Substitutions in a nanobody designed against TonB

The target was protein TonB from Enterobacterales: MKIPLLLIASLLLSACASSPPDAANIPKQIKRVRPSYPYYALSHHIEGYVRFAFDVDAEGKVSEMRILQSEPRGLFEPYVIAAVSQWRYEKHKPVKDLQMTIRFRLQQDADPAKSTMIF

The starting nanobody, numbered sequentially along its chain like the target, was: QVQLVESGGGLVQAGGSLRLACIASGRTSSIDTMAWFRQAPGKEREFVAAINRIGGPTYYGESVKGRFTISRDNAKNTVYLQMNRLKPEDTAVYFCAATNRIILERDWEKRMKFWGQGTQVTVSS

The two are predicted to dock like this:
């Protein structure tokens, strides 16, 4: 009686119960709100960034965030949080720990990511 | 391990004010959100207010909006609840809670990881 190779493959699949996210499982952004540039930072010519993680729920809303790194600390985060709280994503594709960096730049150019937000 | 200790509760007449404080100790660098809840006798615990340590919007329960103000002092790892125009219906045990996430959706109670023991607030008519 031969043990089928499928039993060994099934055990390996059980050990890898969670799959890494891929592009097909990442929800599309439906509504984007840009962070306001803090008046203090604008008037003092302060640039910076906020790197963060966030979760998207089944309703397409951002449910939670975590600040991973920011420069300068304490200045841009409130504005990023306020904007992200208004973002909307494709429904029915919940995902955890998506990462983004939003950059605050004073130089204007054709790339919108260099003005207020980088996706 | 995070410990939360509430203070500032007491007896106050209707229309009066109280300020609650919640001091966090232990691994406080892991705290991103602090919140207040309350539980009146015979009622379910309800959300009162929340604030993120780093900033962003504050959140209030509908019954307290415009009367209560949540604020923080990060240097002291403390969150405050300023309670103005108090009503007998505000009588409850007030609990401080915290979590290691910035919360943007309601459903606050399920997201909290650390809880204080509570402080009694009694509003006489």
């Amino acid at each position: 009686m031969k043990i089928p190779l499928l039993l060994i493959a099934s055990l390996l699949l059980s050990a890898c119960a969670s799959s890494p996210p891929d592009a097909a499982n990442i929800p599309k952004q439906i509504k984007r709100v840009r962070p306001s540039y803090p008046y203090y930072a604008l008037s003092h010519h302060i640039e910076g960034y906020v790197r963060f993680a966030f979760d998207v729920d089944a309703e397409g809303k951002v449910s939670e965030m975590r600040i991973l790194q920011s420069e300068p600390r304490g200045l841009f985060e409130p504005y990023v949080i306020a904007a992200v709280s208004q973002w909307r994503y494709e429904k029915h594709k919940p995902v955890k720990d998506l990462q983004m960096t939003i950059r605050f730049r004073l130089q204007q150019d054709a790339d919108p990511a260099k003005s207020t937000m980088i996706f | 391990q995070v410990q939360l200790v509430e203070s500032g509760g007491g007896l106050v007449q209707a229309g009066g004010s109280l300020r609650l404080a919640c001091i966090a100790s232990g691994r406080t660098s892991s705290i991103d959100t602090m919140a207040w809840f309350r539980q009146a006798p015979g009622k379910e615990r309800e959300f009162v207010a929340a604030i993120n340590r780093i900033g962003g919007p504050t959140y209030y329960g509908e019954s307290v909006k415009g009367r209560f103000t949540i604020s923080r002092d990060n240097a002291k790892n403390t969150v405050y609840l300023q309670m103005n125009r108090l009503k007998p219906e505000d009588t409850a045990v007030y609990f401080c809670a915290a979590t290691n996430r910035i919360i943007l959706e309601r459903d606050w109670e399920k997201r909290m990881k650390f809880w204080g023991q509570g402080t009694q607030v009694t509003v006489s008519s």

Every structure and binding outcome here came from computation, and none was measured.

1. For the Arg101Met/Leu104Ser variant, predicted affinity fell sharply from that of the starting design, our first template. The variant could not be placed reliably on TonB. In the template's CDR3, Arg101 formed salt bridges with TonB Glu64 and Asp97, while Leu104 lay against Val62, Ser63, Met65 and Ser85. Losing either the charge or the leucine's nonpolar bulk could have been responsible.

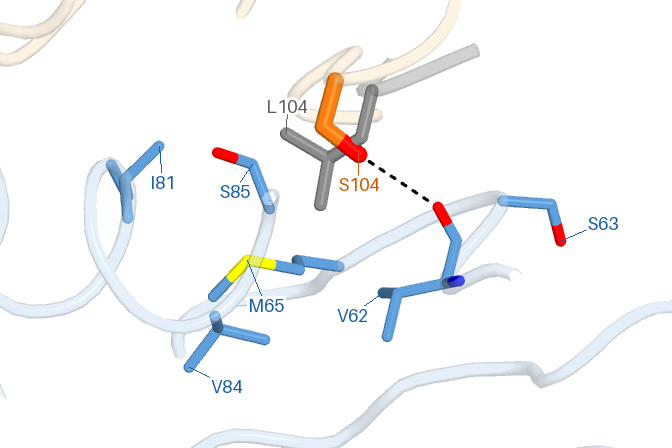
Leu104Ser near TonB Val62, Ser63, Met65 and Ser85, with the old side chain gray, the new one orange and target residues blue. Only one of the repeated predictions is pictured each time, with dashes for its possible hydrogen bonds; some don't hold up in repeat predictions, and the text doesn't count them.

2. Modelled binding strength for Gly55Val/Ile102Phe seemed lower than for the template. In CDR2, Gly55 had grazed TonB's helical Pro78 and Ile81, and valine grazed only Pro78. Phe102 kept the isoleucine's backbone hydrogen bond to TonB Met65 and its packing against Met65, Ile67 and Ile81. A ring may have fitted that hydrophobic patch less well, but such similar contacts explained little.

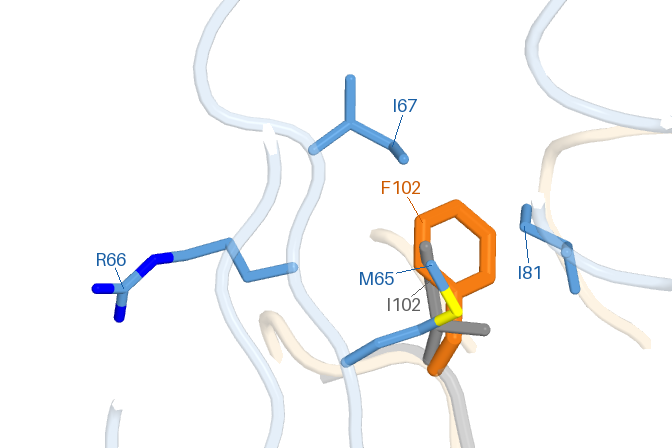
Ile102Phe beside TonB Met65, Arg66, Ile67 and Ile81.

3. The computed binding call for Ile54Thr/Gly55Ser/Glu105Pro was a large loss. Thr54 gave up the isoleucine's contact with TonB Glu77, Ser55 only brushed Pro78, and Pro105 lost the glutamate's contacts with Lys61 and Ser63. Proline also restricts the backbone and lacks an amide hydrogen, which may have disturbed CDR3. New contacts from binder Arg53 to TonB Glu77 and Ile81, and from binder Pro57 to Ile81, did not compensate.

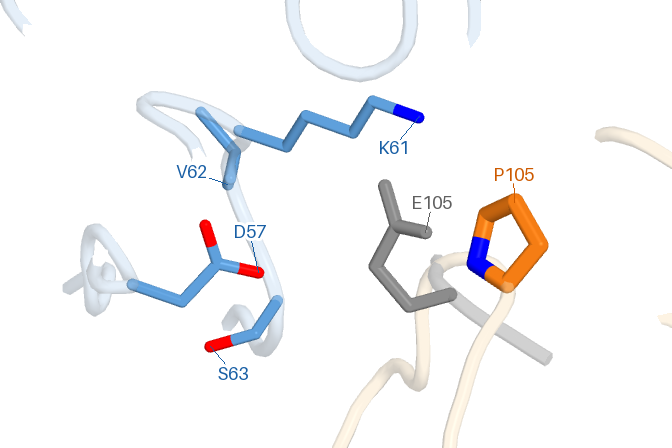
Glu105Pro near TonB Asp57, Lys61, Val62 and Ser63.

4. For predicted binding to TonB, Ile54Ser/Gly55Trp was about neutral. Ser54 no longer held TonB Glu77, but Trp55 rested against Pro78 and Ile81, which glycine had scarcely reached. The gain in hydrophobic contact may have offset the loss next door, and there was evidently room for a large ring in this setting. The template stayed unchanged.

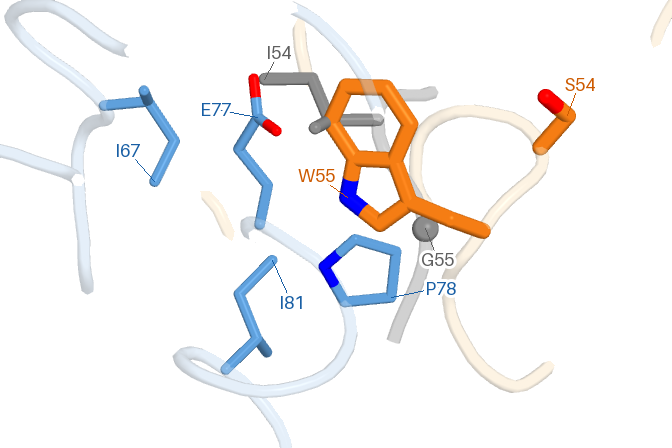
Gly55Trp and Ile54Ser with TonB Ile67, Glu77, Pro78 and Ile81.

5. Gly55Ala/Ile103Gly, applied to the template, yielded a much looser predicted binder, with no dependable model of the complex. Ile103 had lain against TonB Glu64, between binder residues 102 and 104, which both hydrogen-bonded to the target's backbone. Glycine there would remove a side-chain contact and make an extended segment more flexible. That was a plausible cause, though it was not tested apart from the methyl group added at 55.

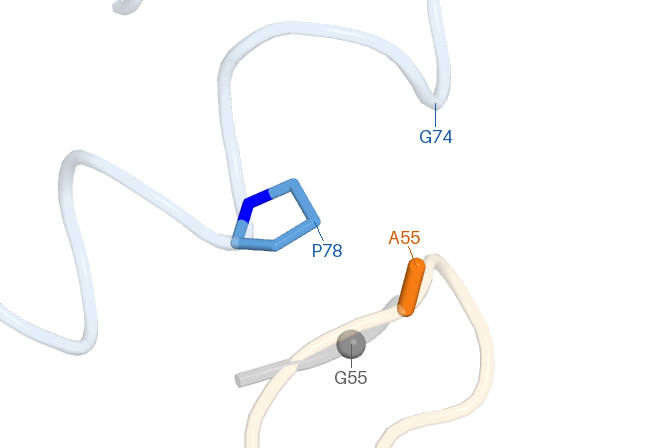
Gly55Ala near TonB Gly74 and Pro78.

6. For Gly56Phe/Arg101Tyr/Glu105Gln, predicted binding was far lower, and the binding mode was uncertain. Gly56 had sat at the fringe of TonB Pro78 and Ile81, where a phenyl ring might have crowded the loop. Glutamine would remove Glu105's like-charge approach to TonB Asp57, but tyrosine could not reproduce Arg101's salt bridges.

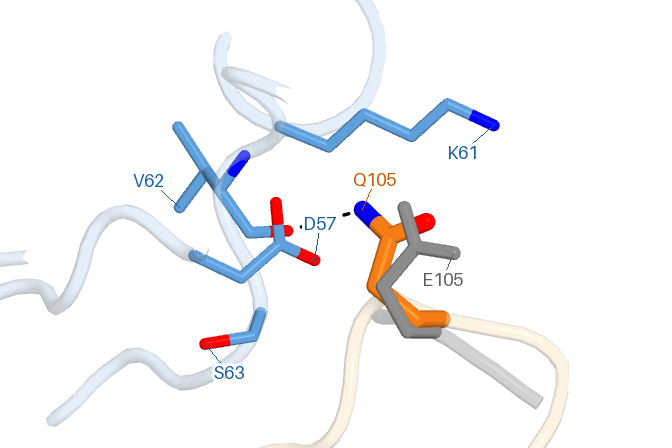
Glu105Gln near TonB Asp57, Lys61, Val62 and Ser63.

7. For the Gly55Trp/Pro57Phe/Ile102Lys variant, modelled affinity declined steeply, and no trustworthy complex emerged. Trp55 had been tolerated in variant 4, and binder Pro57 had no stable target contact to lose. Lys102 was the likeliest culprit, since it would put a charge where isoleucine met the nonpolar side chains of TonB Met65, Ile67 and Ile81.

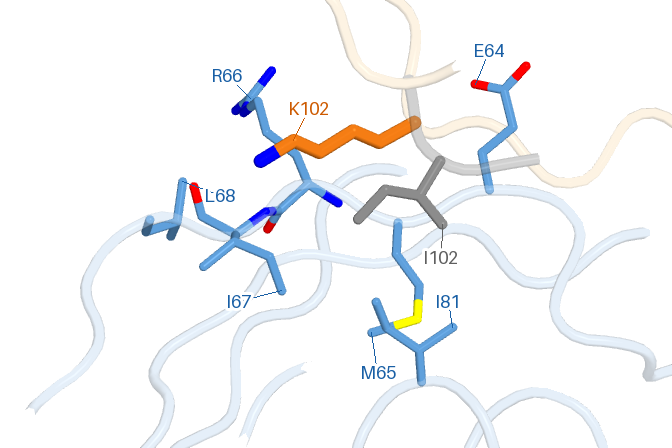
Ile102Lys laid onto the template's pose, near TonB Glu64, Met65, Ile67 and Ile81.

8. Computed binding strength for Asn52Asp/Pro57Leu/Glu105Asn seemed higher than for the template. Neutral Asn105 hydrogen-bonded to TonB Asp57, which the glutamate would have repelled, and stayed against Ser63. This was the clearest chemical rationale, though other things changed too. Binder Leu57 now skimmed TonB Ile81 and Ser85, while Asp52, like the asparagine, only brushed Ile81. Binder Ile54 also gained contact with Ile81, and Arg111 hydrogen-bonded to the Ser63 backbone. This variant became the template.

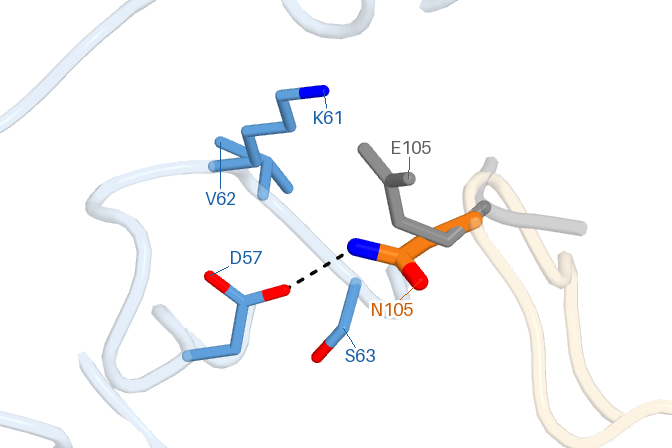
Glu105Asn beside TonB Asp57, Lys61, Val62 and Ser63.

9. The predicted binding call for Ile102Leu/Ile103Arg was a heavy loss, and the nanobody had no well-defined position on the target. Leucine preserved the hydrophobicity facing TonB Met65, Ile67 and Ile81, and arginine might in principle have paired with Glu64. Both, however, replaced β-branched residues, which favor an extended backbone. I suspect that shape mattered here in ways that hydrophobicity and charge could not replace.

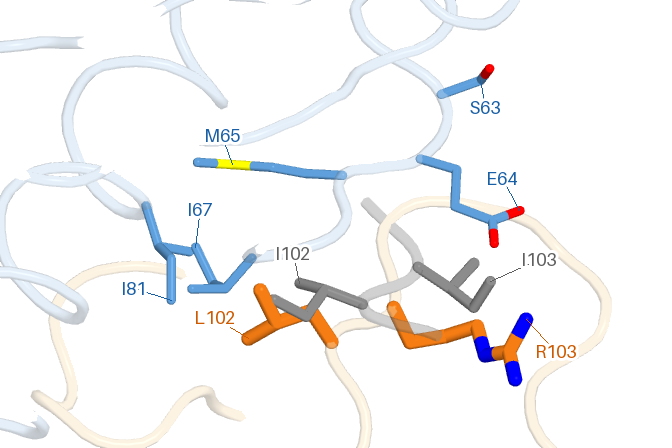
Ile102Leu and Ile103Arg near TonB Ser63, Glu64, Met65, Ile67 and Ile81.

10. For modelled binding to TonB, Gly55Ala/Asn100Thr was beneficial. The alanine methyl turned a glancing approach to TonB Pro78 and Ile81 into proper packing, well suited to this nonpolar helix face. Neither residue at CDR3 position 100 held a target contact, although threonine may have influenced the loop's shape. Both substitutions entered the template, and the result pointed further to Ile103Gly as the trouble in variant 5.

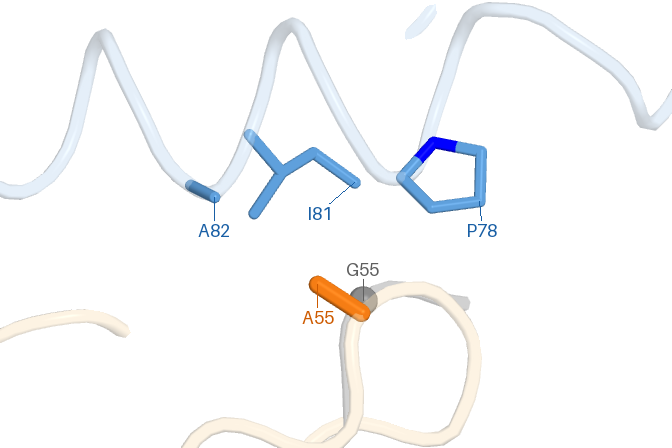
Gly55Ala against TonB Pro78, Ile81 and Ala82.

11. Ile54Tyr/Arg101Tyr/Ile102Phe yielded a far looser binder in the prediction. Tyr54 kept the contacts with TonB Glu77, Pro78 and Ile81, and Phe102 kept those with Met65, Ile67 and Ile81. Tyr101 still lay against Glu64 and Arg66 but could not form the salt bridge to Glu64. Binder Ile103 also came away from Glu64, and Arg111 lost its hydrogen bond to Ser63, suggesting a weaker grip along the target's strand.

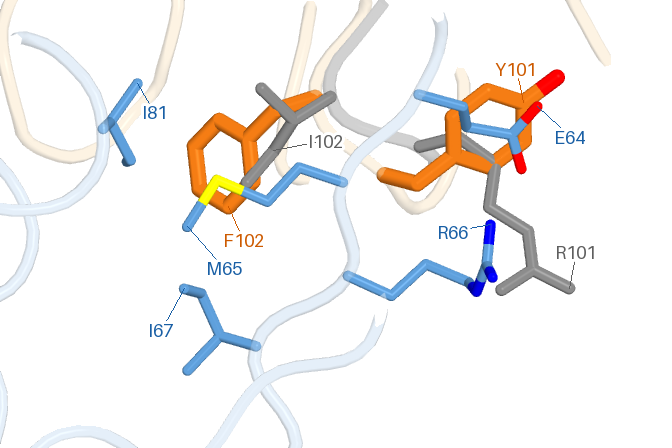
Ile102Phe and Arg101Tyr beside TonB Glu64, Met65, Arg66, Ile67 and Ile81.

12. For Leu57Ser/Arg101Glu, computed binding was much lower, and the complex could not be modelled with confidence. Binder Leu57 had made only light contact with TonB Ile81, Ala82 and Ser85, so the charge reversal was the stronger suspect. Glu101 might have suited nearby TonB Arg66, but it would face Glu64 with repulsion in place of a salt bridge.

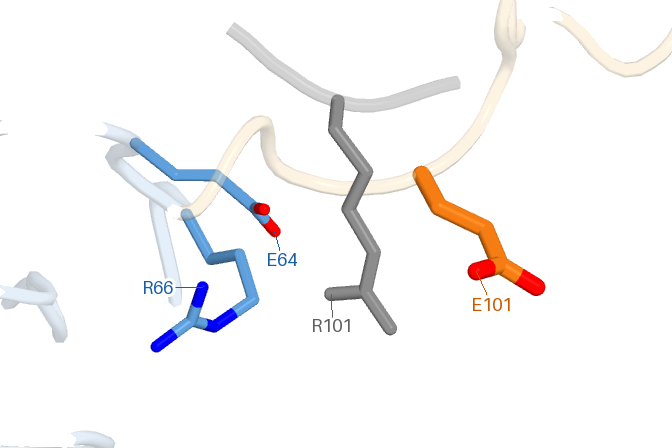
Arg101Glu laid onto the template's pose, near TonB Glu64 and Arg66.

13. For the Arg53Leu/Arg111Lys variant, predicted affinity held roughly steady. Position 53 in CDR2 had no lasting target contact as either residue. Lys111 lost the arginine's hydrogen bond to the TonB Ser63 backbone and only skirted Ser63 and Glu64, while binder Arg101 drew away from Arg66. Those contacts appeared dispensable, and the template was retained.

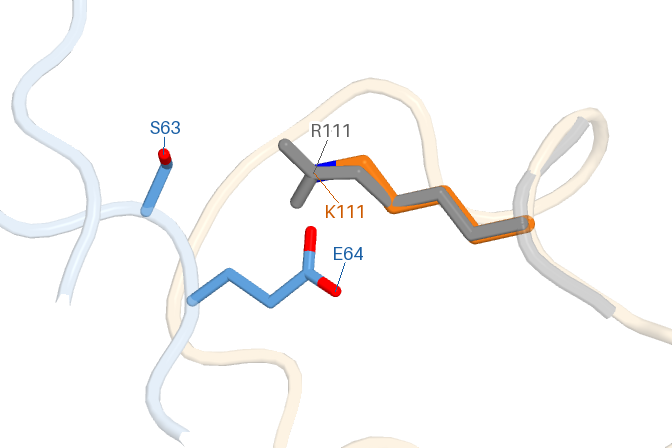
Arg111Lys near TonB Ser63 and Glu64.

14. Modelled binding strength for Arg106Gly/Arg111Lys/Lys113Asp seemed higher than for the template. Gly106 gave up a salt bridge to TonB Glu59, and position 113 stayed off the target. This time Lys111 formed a salt bridge with Glu64, and binder Asn105 traded packing against Ser63 for a backbone hydrogen bond to it. Binder Arg101 also moved clear of the like-charged Arg66. Since Lys111 had brought no gain in variant 13, its companions may have helped CDR3 settle differently. All three were carried forward.

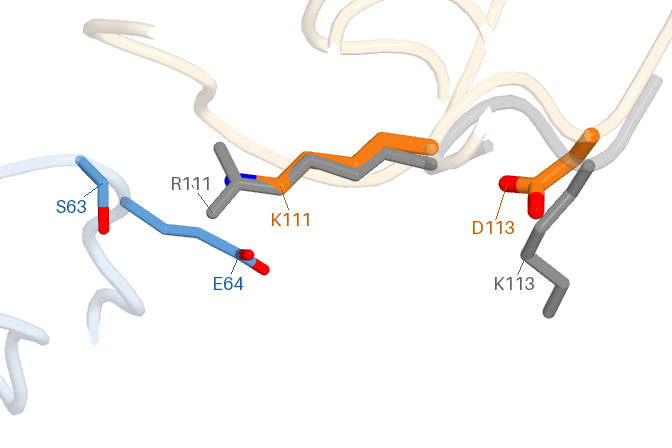
Arg111Lys and Lys113Asp, with TonB Ser63 and Glu64.

15. The computed binding call for Arg53Leu/Lys110Ser was essentially no change. Neither position engaged TonB before or after, so their positive charges appeared to contribute little. Binder Leu57 settled against TonB Ile81, but with no evident benefit, and the template stood.

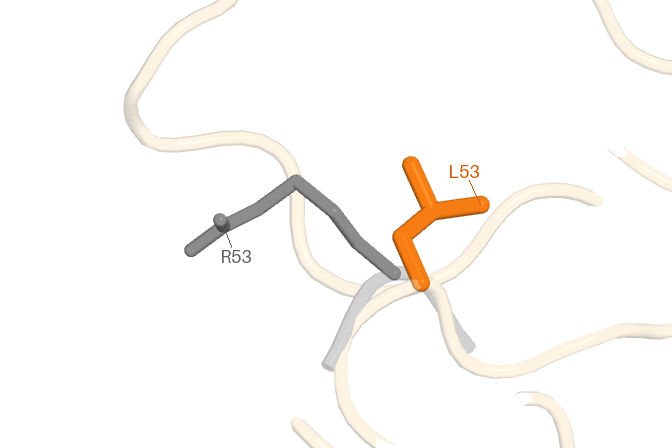
Arg53Leu, with no target residue close enough to be drawn.

16. For predicted binding to TonB, Asp52Glu/Ile103Phe/Asn105Met was strongly detrimental. Met105 lay against TonB Lys61 and Ser63, but the asparagine's hydrogen bonds to Asp57 and the Ser63 backbone were gone. Phe103 still touched Glu64 and Glu52 just reached Ile81, while binder Ile102 lost its contact with Ile81. Larger side chains had apparently displaced specific interactions without making up for them.

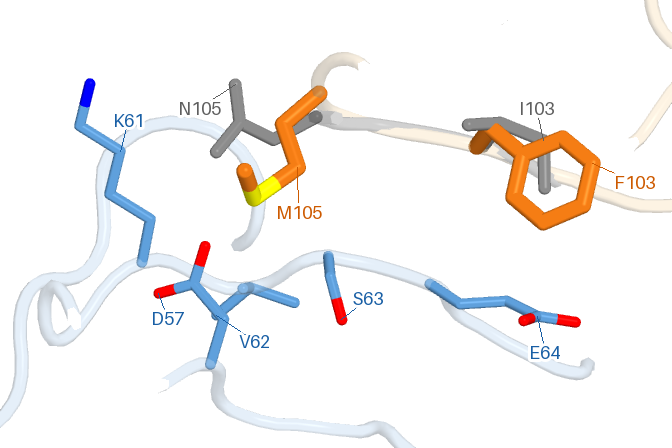
Asn105Met and Ile103Phe beside TonB Asp57, Lys61, Ser63 and Glu64.

17. Ile54Tyr/Leu104Ser/Lys111His yielded a much looser modelled binder, with no reliable placement on TonB. Tyrosine had reached the same helix residues as Ile54 in variant 11, though that variant also fared badly. Largely uncharged histidine would be a poor replacement in Lys111's salt bridge with TonB Glu64. Serine, as in variant 1, would remove most of Leu104's packing against Val62, Met65 and Ser85.

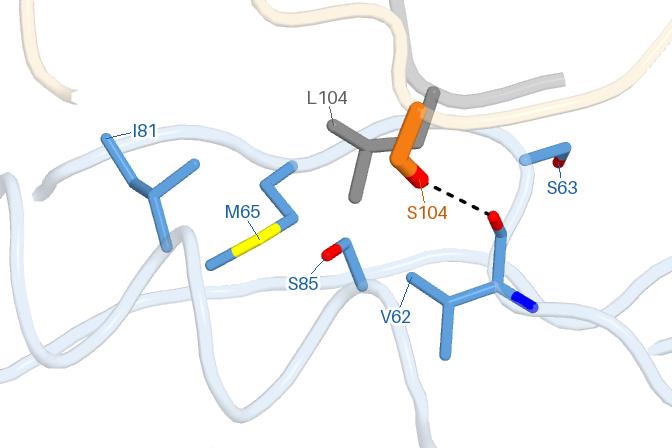
Leu104Ser near TonB Val62, Ser63, Met65, Ile81 and Ser85.

The best design was variant 14, carrying Asn52Asp, Gly55Ala, Pro57Leu, Asn100Thr, Glu105Asn, Arg106Gly, Arg111Lys and Lys113Asp. It was predicted to bind far better than the starting nanobody, through a confidently modelled interface.

Its sequence was: QVQLVESGGGLVQAGGSLRLACIASGRTSSIDTMAWFRQAPGKEREFVAAIDRIAGLTYYGESVKGRFTISRDNAKNTVYLQMNRLKPEDTAVYFCAATTRIILNGDWEKKMDFWGQGTQVTVSS

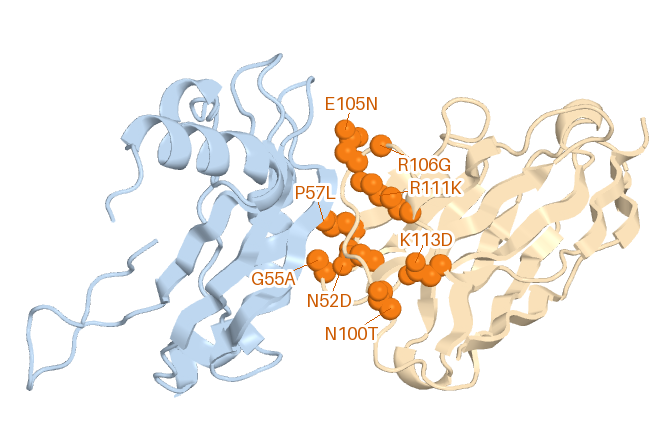
The final complex, with TonB pale blue, the nanobody pale orange and side chains that differ from the start as orange spheres.

The predictions favor a binder whose CDR3 runs along TonB's Ser63–Met65 strand, making backbone hydrogen bonds from positions 102, 104 and 105. On the binder, they favor isoleucine at 102 against TonB Met65, Ile67 and Ile81, isoleucine at 103 beside Glu64, and leucine at 104 against Val62, Met65 and Ser85. TonB Glu64 is best met by positive charge, from Arg101 and Lys111, and TonB Asp57 by a short, neutral hydrogen-bond donor such as Asn105. The helix around Pro78 and Ile81 suits nonpolar contact from CDR2, supplied by Ile54 and Ala55, although serine paired with tryptophan was tolerated. Binder positions 53 and 110 appear permissive.

The predictions argue against acidic residues facing TonB Asp57 or Glu64, charge in the hydrophobic patch at binder position 102, and replacing any of binder residues 101 to 104. Every variant that altered that stretch fared worse, even with chemically similar side chains. Because substitutions always came in combination, these preferences remain inferences for any single position.